# Designing a minibinder for a helical site on catechol 2,3-dioxygenase

The target is catechol 2,3-dioxygenase from an unclassified Variovorax, an enzyme that opens the aromatic ring of catechol. The site is a surface helix and the loop leading into it.

Target sequence, possibly a single domain: MSTLKLNRPLRLSHGTLSCRDLAASRRFYEEFLGLDCVEHVAGRAMMIRLGGYWTVVCLPSPREQKLDVHNHWGLDLESRAAVDIARALALQHQEDYGIRRVLPARELHGDYGFYLEDRDGNWWEFQCLGGRDYDDIFRAGDQVRAPEGPRP

Starting minibinder, 67 residues: MSVAERDAANALALLRRFPNNVVLLEVFVRYFGRSELGREYLAFLRRRITDPGDPLAAVVRRYYASR

Predicted complex (target, then binder):
Amino acid sequence: MSTLKLNRPLRLSHGTLSCRDLAASRRFYEEFLGLDCVEHVAGRAMMIRLGGYWTVVCLPSPREQKLDVHNHWGLDLESRAAVDIARALALQHQEDYGIRRVLPARELHGDYGFYLEDRDGNWWEFQCLGGRDYDDIFRAGDQVRAPEGPRP
Amino acid sequence: MSVAERDAANALALLRRFPNNVVLLEVFVRYFGRSELGREYLAFLRRRITDPGDPLAAVVRRYYASR
């Protein structure tokens, strides 16, 4: 029997983020992050993406926001070296792009990455997946918690 | 071209563009220091660095001390 689904959207197509200065943020997204940007509504909205259908819509707002690393956008890099190179570049260009924080790179159960807080408090993760990509994860399905019990 | 070869070439190109980035040099040494490109670049830096205050000097010293 299939899982009950009350709605059938075509896809999960987009997210949004806020920035205070559309032009300054576009420089960061295009130059530093390597994303493609289109200001599709002049002065009021810009889409950002990389190569796929999924997009993030950047919306100008004068408000200061306070987010943490749990509210982030992920960028996959091909290798651990690419992650460390990206972090070195973030540190070098921190002032140029208004980067607020560059966190230490961390190993987490096979994955390797770091977080960066941008000029508007948005968080970005640069990561290298160590074992399972997302297709592998969805193919595997829900994981069973390891049983607790006595050791020999 | 392998991922490792692309990474090494990219890192070296960035080091030539930003030669005083100590963190980038440390990354380069960690991943590529034992490669032909790594040996050549570190030898170049050893010859070039004459100022004891050069921010790269400690990295070069550690590289040769660890061989």

On the target, E78 and S79 lie in the loop, and the helix presents R80, A81, A82, D84, I85, A88, L89, L91, Q92 and H93, with Y112 on a nearby strand. Residues numbered below 68 in this text belong to the binder, which meets the site with helix 1, helix 2 and the loop between them.

All structures and binding outcomes here are computational estimates, and none has been measured. Each trial mutates the best design so far, called the parent, and is compared with it.

## The binder's loop and helix 2

Problem 1. What does N21->S/Y31->E, in the loop and helix 2, do to the starting design?

Solution. The pair is strongly disfavored by the calculation. In the parent, N21 hydrogen-bonds to target Q92, while Y31 lies against R80, A81 and D84 and hydrogen-bonds to D84. The variant cannot be placed reliably on the target. Trading an aromatic ring for a negative charge beside D84 is a plausible cause, although this trial does not separate the mutations.

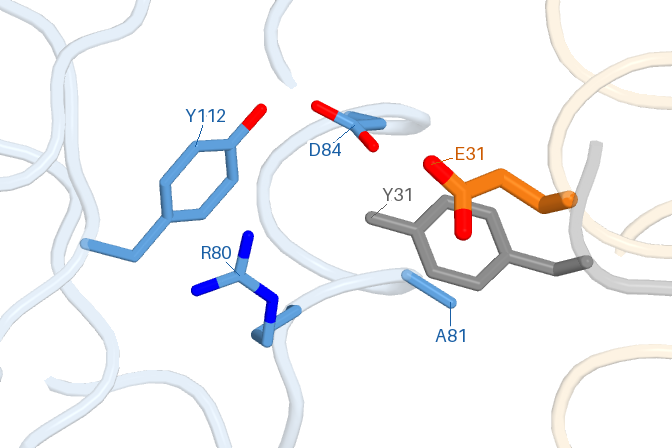
Y31->E with target R80, A81, D84 and Y112, showing the old side chain in gray, the new one in orange and target residues in blue. In every panel, a dashed line is a polar contact in that particular model; only those that persist from model to model count as bonds in the text.

Problem 2. How does the loop mutation N21->L fare?

Solution. It is predicted to diminish binding greatly. Leucine is about the size of asparagine, but its side chain cannot hydrogen-bond to target Q92. No dependable binding arrangement emerges, suggesting that this polar link helps position the loop.

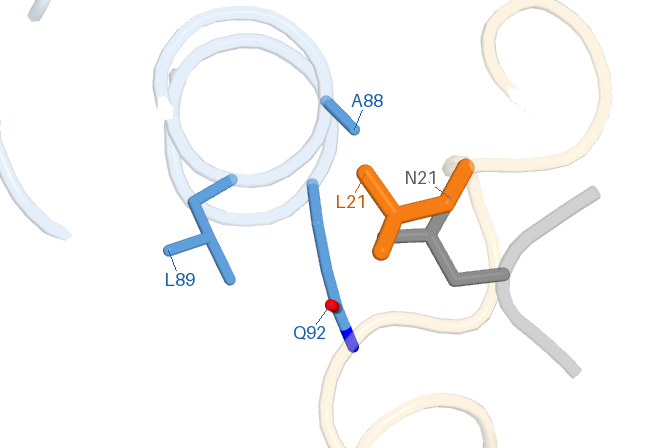
N21->L, with the variant laid onto the parent's pose beside target A88, L89 and Q92.

Problem 3. What is the effect of R30->K in helix 2?

Solution. The modelled interface improves, and K30 is carried forward. Lysine preserves the salt bridge that arginine makes with target D84, and binder V27 gains contact with target I85. The smaller charged group may let helix 2 settle more comfortably against the site.

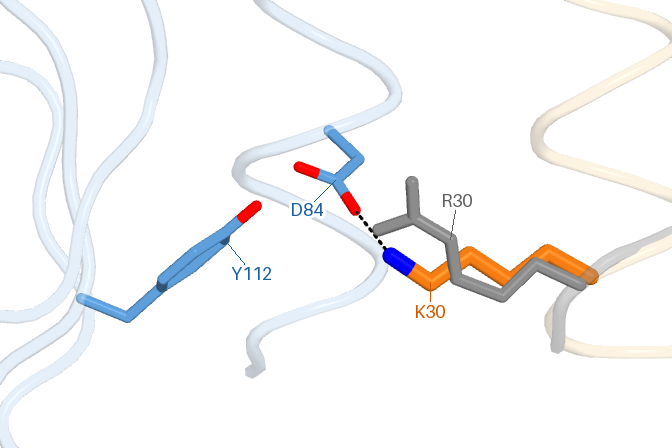
R30->K with target D84 and Y112.

## Along the site, from E78 to H93

Problem 4. How does the new parent respond to V3->T/K30->D, one mutation in each helix?

Solution. The variant is predicted to bind more weakly. T3 keeps valine's contact with target E78 and adds a hydrogen bond, and binder N21 gains one to the backbone of A88. However, D30 has no lasting partner, and V27 leaves I85. Replacing the salt bridge to D84 with a like charge probably outweighs the gains, though neither mutation is tested alone.

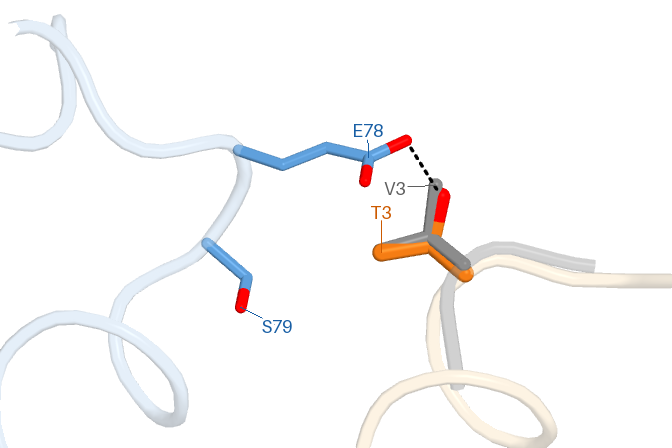
V3->T with target E78 and S79.

Problem 5. What follows from F18->L in the loop?

Solution. The modelled interface deteriorates sharply. In this parent, F18 rests against target L89, Q92 and H93, which leucine only grazes. The contacts of binder D7 with A81, L24 with A88 and V27 with I85 also disappear. Hydrophobicity alone seems insufficient without the ring's reach and broad face.

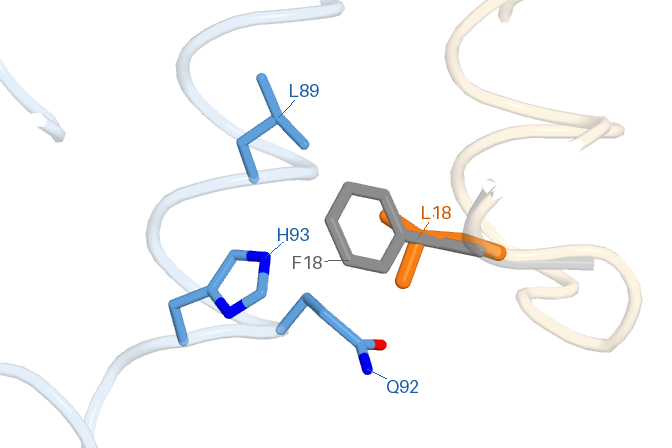
F18->L with target L89, Q92 and H93.

Problem 6. How does R6->Q in helix 1 compare with the parent?

Solution. It is computed to be highly unfavorable. R6 forms a salt bridge with target E78, whereas the shorter, neutral glutamine finds no stable contact. Binder V3, D7 and L14 also lose their packing against E78, A81 and L89, respectively, so the bridge appears to anchor much of helix 1.

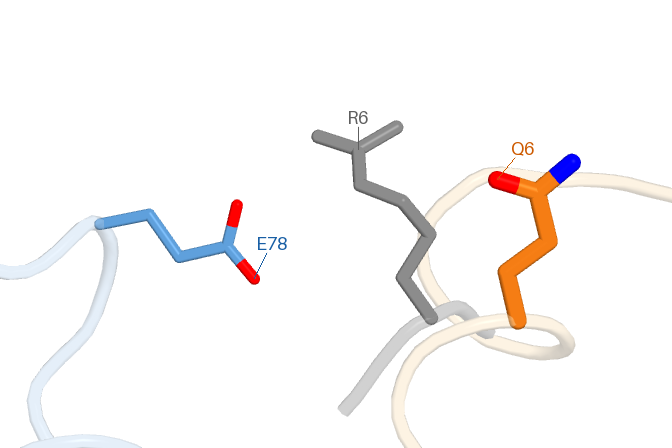
R6->Q with target E78.

Problem 7. What happens with N21->V/Y31->W, in the loop and helix 2?

Solution. This design is predicted to bind far more weakly, and its placement is uncertain. Valine cannot reproduce the hydrogen bond from N21 to target Q92. Tryptophan is aromatic, but it is bulkier than tyrosine and lacks the hydroxyl suited to target D84. Either mutation, or both, could be responsible.

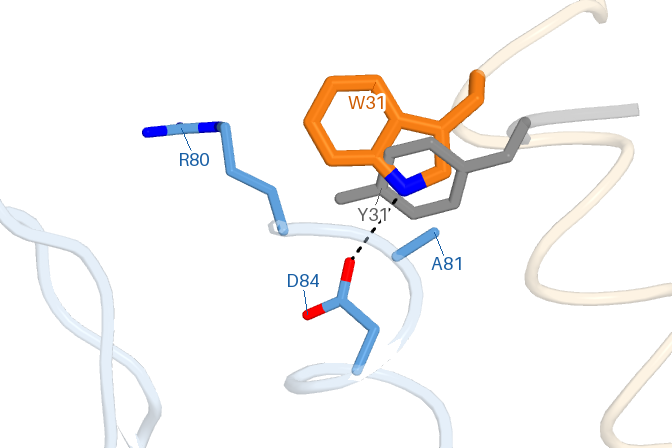
Y31->W with target R80, A81 and D84.

Problem 8. What does R6->H do in helix 1?

Solution. It is heavily disfavored by the calculation. Histidine is shorter than arginine and mostly uncharged at neutral pH, and the salt bridge to target E78 gives way to a glancing contact. Packing by binder V3, D7 and V27 is reduced. D7 also ends up near E78, where the like charges may repel.

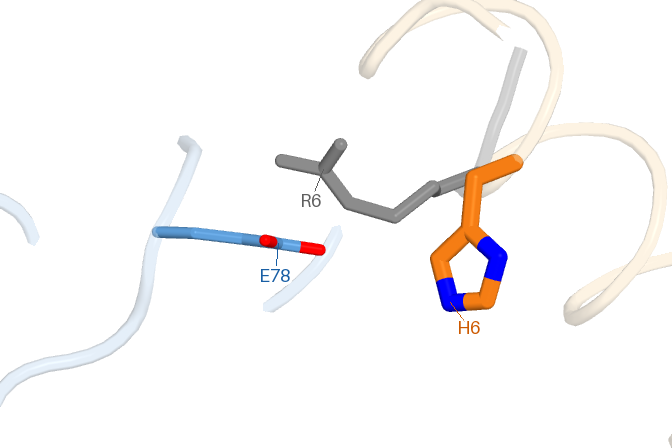
R6->H with target E78.

Problem 9. How does V3->H, near the start of helix 1, affect the design?

Solution. It is predicted to diminish binding substantially. Histidine touches target E78 just as valine does, but binder D7 loses A81 and sits close to the negative E78, while N21 loses its packing against Q92. The larger side chain may nudge the binder out of position.

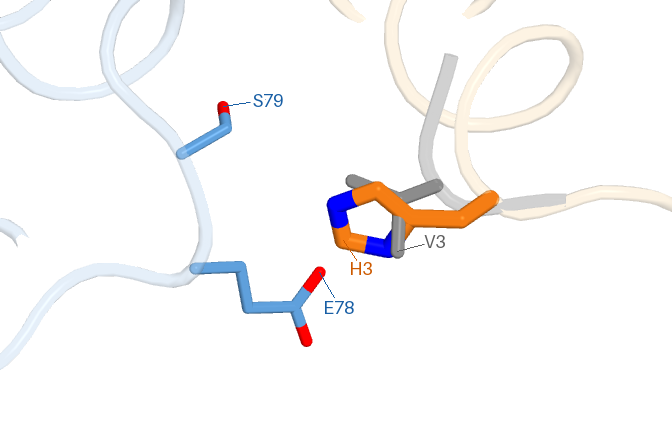
V3->H with target E78 and S79.

Problem 10. What is the result of N21->G in the loop?

Solution. The modelled interface deteriorates markedly. The hydrogen bond and packing with target Q92 vanish, and the binder adopts a different pose. Glycine removes the side chain and makes the backbone more flexible, and either effect could unsettle the loop.

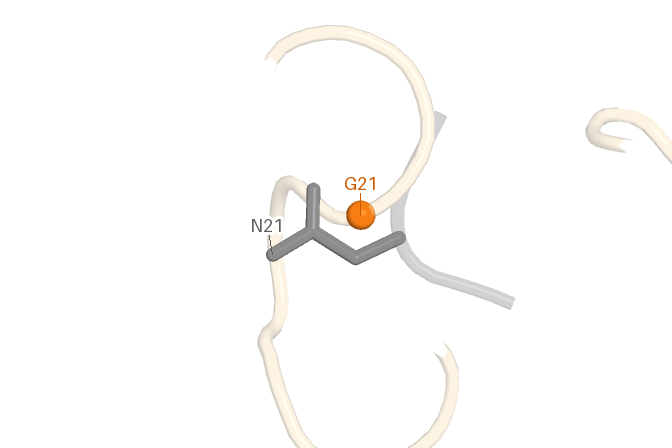
N21->G, with the parent laid onto the new pose and no target residue near enough to draw.

## The binder's helices and the middle of the site

Problem 11. How does D7->L in helix 1 fare?

Solution. It is computed to be unfavorable. D7 hydrogen-bonds to target S79 and sits against A81, while leucine merely brushes E78 and S79. Binder V3, N21 and L24 also lose packing. The polar entrance to the target helix seems to suit a hydrogen-bond acceptor better than a hydrocarbon.

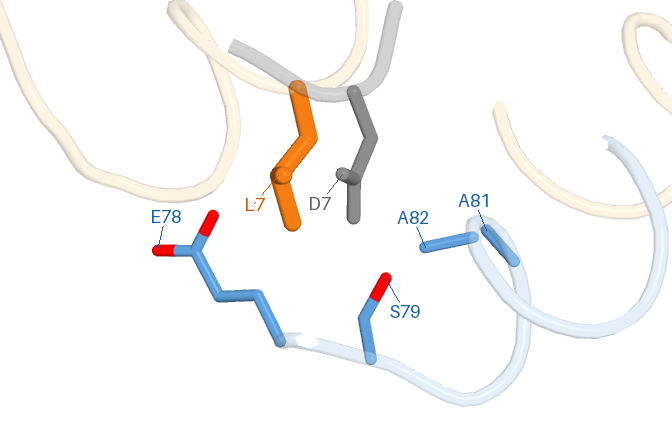
D7->L with target E78, S79, A81 and A82.

Problem 12. What about A11->L, one turn farther along helix 1?

Solution. This mutation is predicted to boost binding, and L11 joins K30 in the parent. Alanine and leucine both contact target I85, but leucine probably covers that hydrophobic side chain more fully. Binder Y31 gains a hydrogen bond to the backbone of R80. Meanwhile, L24 and V27 give up I85 and N21 keeps only its hydrogen bond to Q92, so a favored design can also shed contacts.

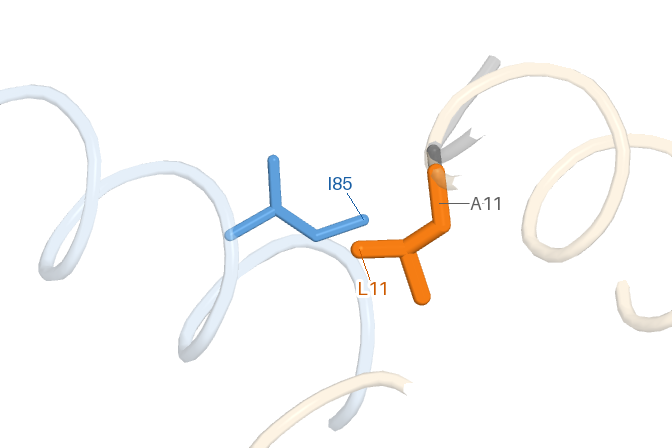
A11->L with target I85.

Problem 13. What does L14->V/F18->Y, in helix 1 and the loop, do to this parent?

Solution. The pair is computed to be very unfavorable, with no trustworthy bound structure. In the parent, L14 meets target L89, and F18 meets Q92 and H93. Valine may fall short of L89, or tyrosine's hydroxyl may fit poorly, but their effects cannot be separated.

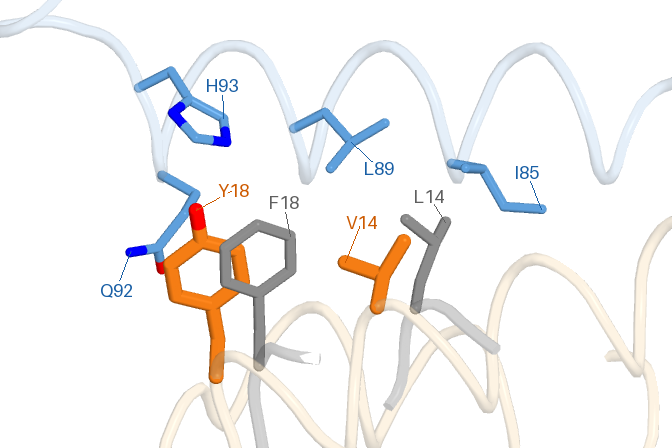
L14->V/F18->Y with target I85, L89, Q92 and H93.

Problem 14. What is the effect of Y31->L in helix 2?

Solution. The variant is predicted to bind much more weakly. Y31 spans target R80, A81 and D84, hydrogen-bonding to D84 and the R80 backbone. Leucine has neither ring nor hydroxyl, and the binder finds no convincing position. This single mutation marks tyrosine as a likely anchor, without showing which feature matters more.

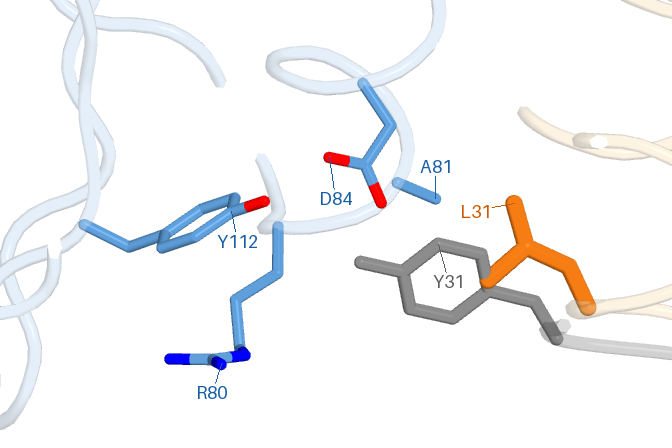
Y31->L with target R80, A81, D84 and Y112.

## The tip of helix 1, the face of helix 2 and the loop

Problem 15. How does V3->R in helix 1 compare with the parent?

Solution. It is disfavored by the calculation. Valine simply rests against target E78. Arginine retains that contact, adds a salt bridge to E78 and a hydrogen bond to its backbone, and reaches S79. These apparently helpful contacts do not explain the result.

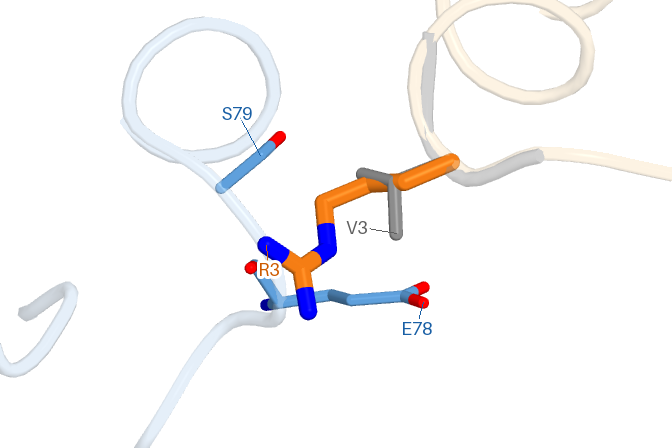
V3->R with target E78 and S79.

Problem 16. What happens with V27->F in helix 2?

Solution. The modelled interface deteriorates severely. V27 fits against target D84, whereas the phenylalanine variant has no well-defined placement. A large, rigid ring may be too much for the space between the binder and the target helix.

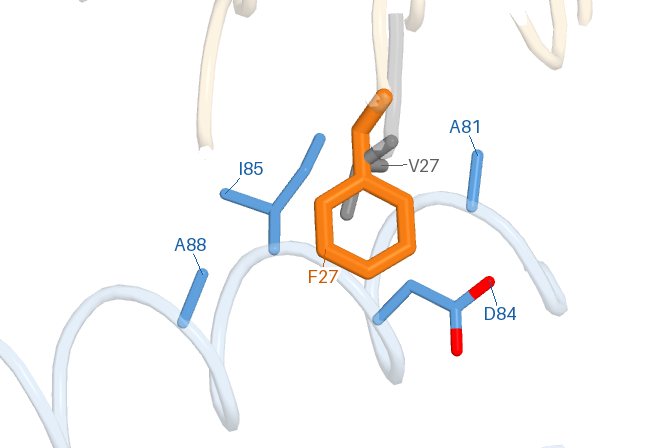
V27->F with target A81, D84, I85 and A88.

Problem 17. What follows from N21->S/V23->E, in the loop and helix 2?

Solution. The design is predicted to bind more tightly, and both mutations are kept. S21 preserves the hydrogen bond to target Q92, E23 preserves valine's contact with A88, and binder L24 shifts from A88 to L89. Neither mutation can be credited alone. Serine's acceptability here points toward Y31->E as the main liability in the first trial, although the parents differ.

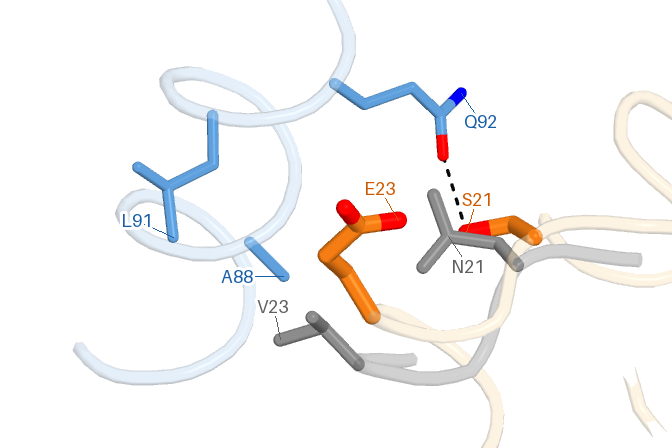
N21->S/V23->E with target A88, L91 and Q92.

## The whole interface

The best design carries A11->L/N21->S/V23->E/R30->K. It is strongly favored by the calculation over the start, and its interface is predicted with confidence.

Final sequence: MSVAERDAANLLALLRRFPNSVELLEVFVKYFGRSELGREYLAFLRRRITDPGDPLAAVVRRYYASR

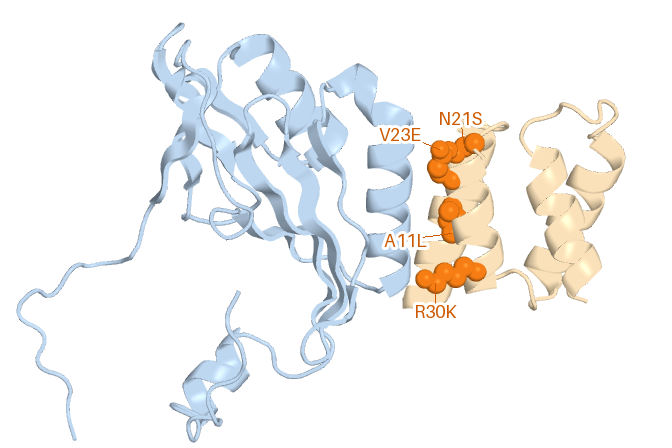
The final complex, with the target in pale blue, the binder in pale orange and the side chains that differ from the start as orange spheres.

The predictions favor positive partners for the target's acidic residues: arginine at binder position 6 for E78, and lysine at 30 for D84. They also favor hydrogen bonds from aspartate at 7 to S79, from a small polar residue at 21 to Q92, and from tyrosine at 31 to D84 and the R80 backbone. For packing, they favor leucines at 11, 14 and 24 over I85 and L89, phenylalanine at 18 against Q92 and H93, and compact valines at 3 and 27. Glutamate at 23 is accommodated alongside S21.

The calculations argue against bulky residues at 3 or 27, loss of the charge at 6, leucine at 7, 18 or 31, and a residue at 21 with no side-chain hydrogen bond. Acidic residues at 30 or 31, near target D84, also look unfavorable, although that evidence comes only from paired mutations.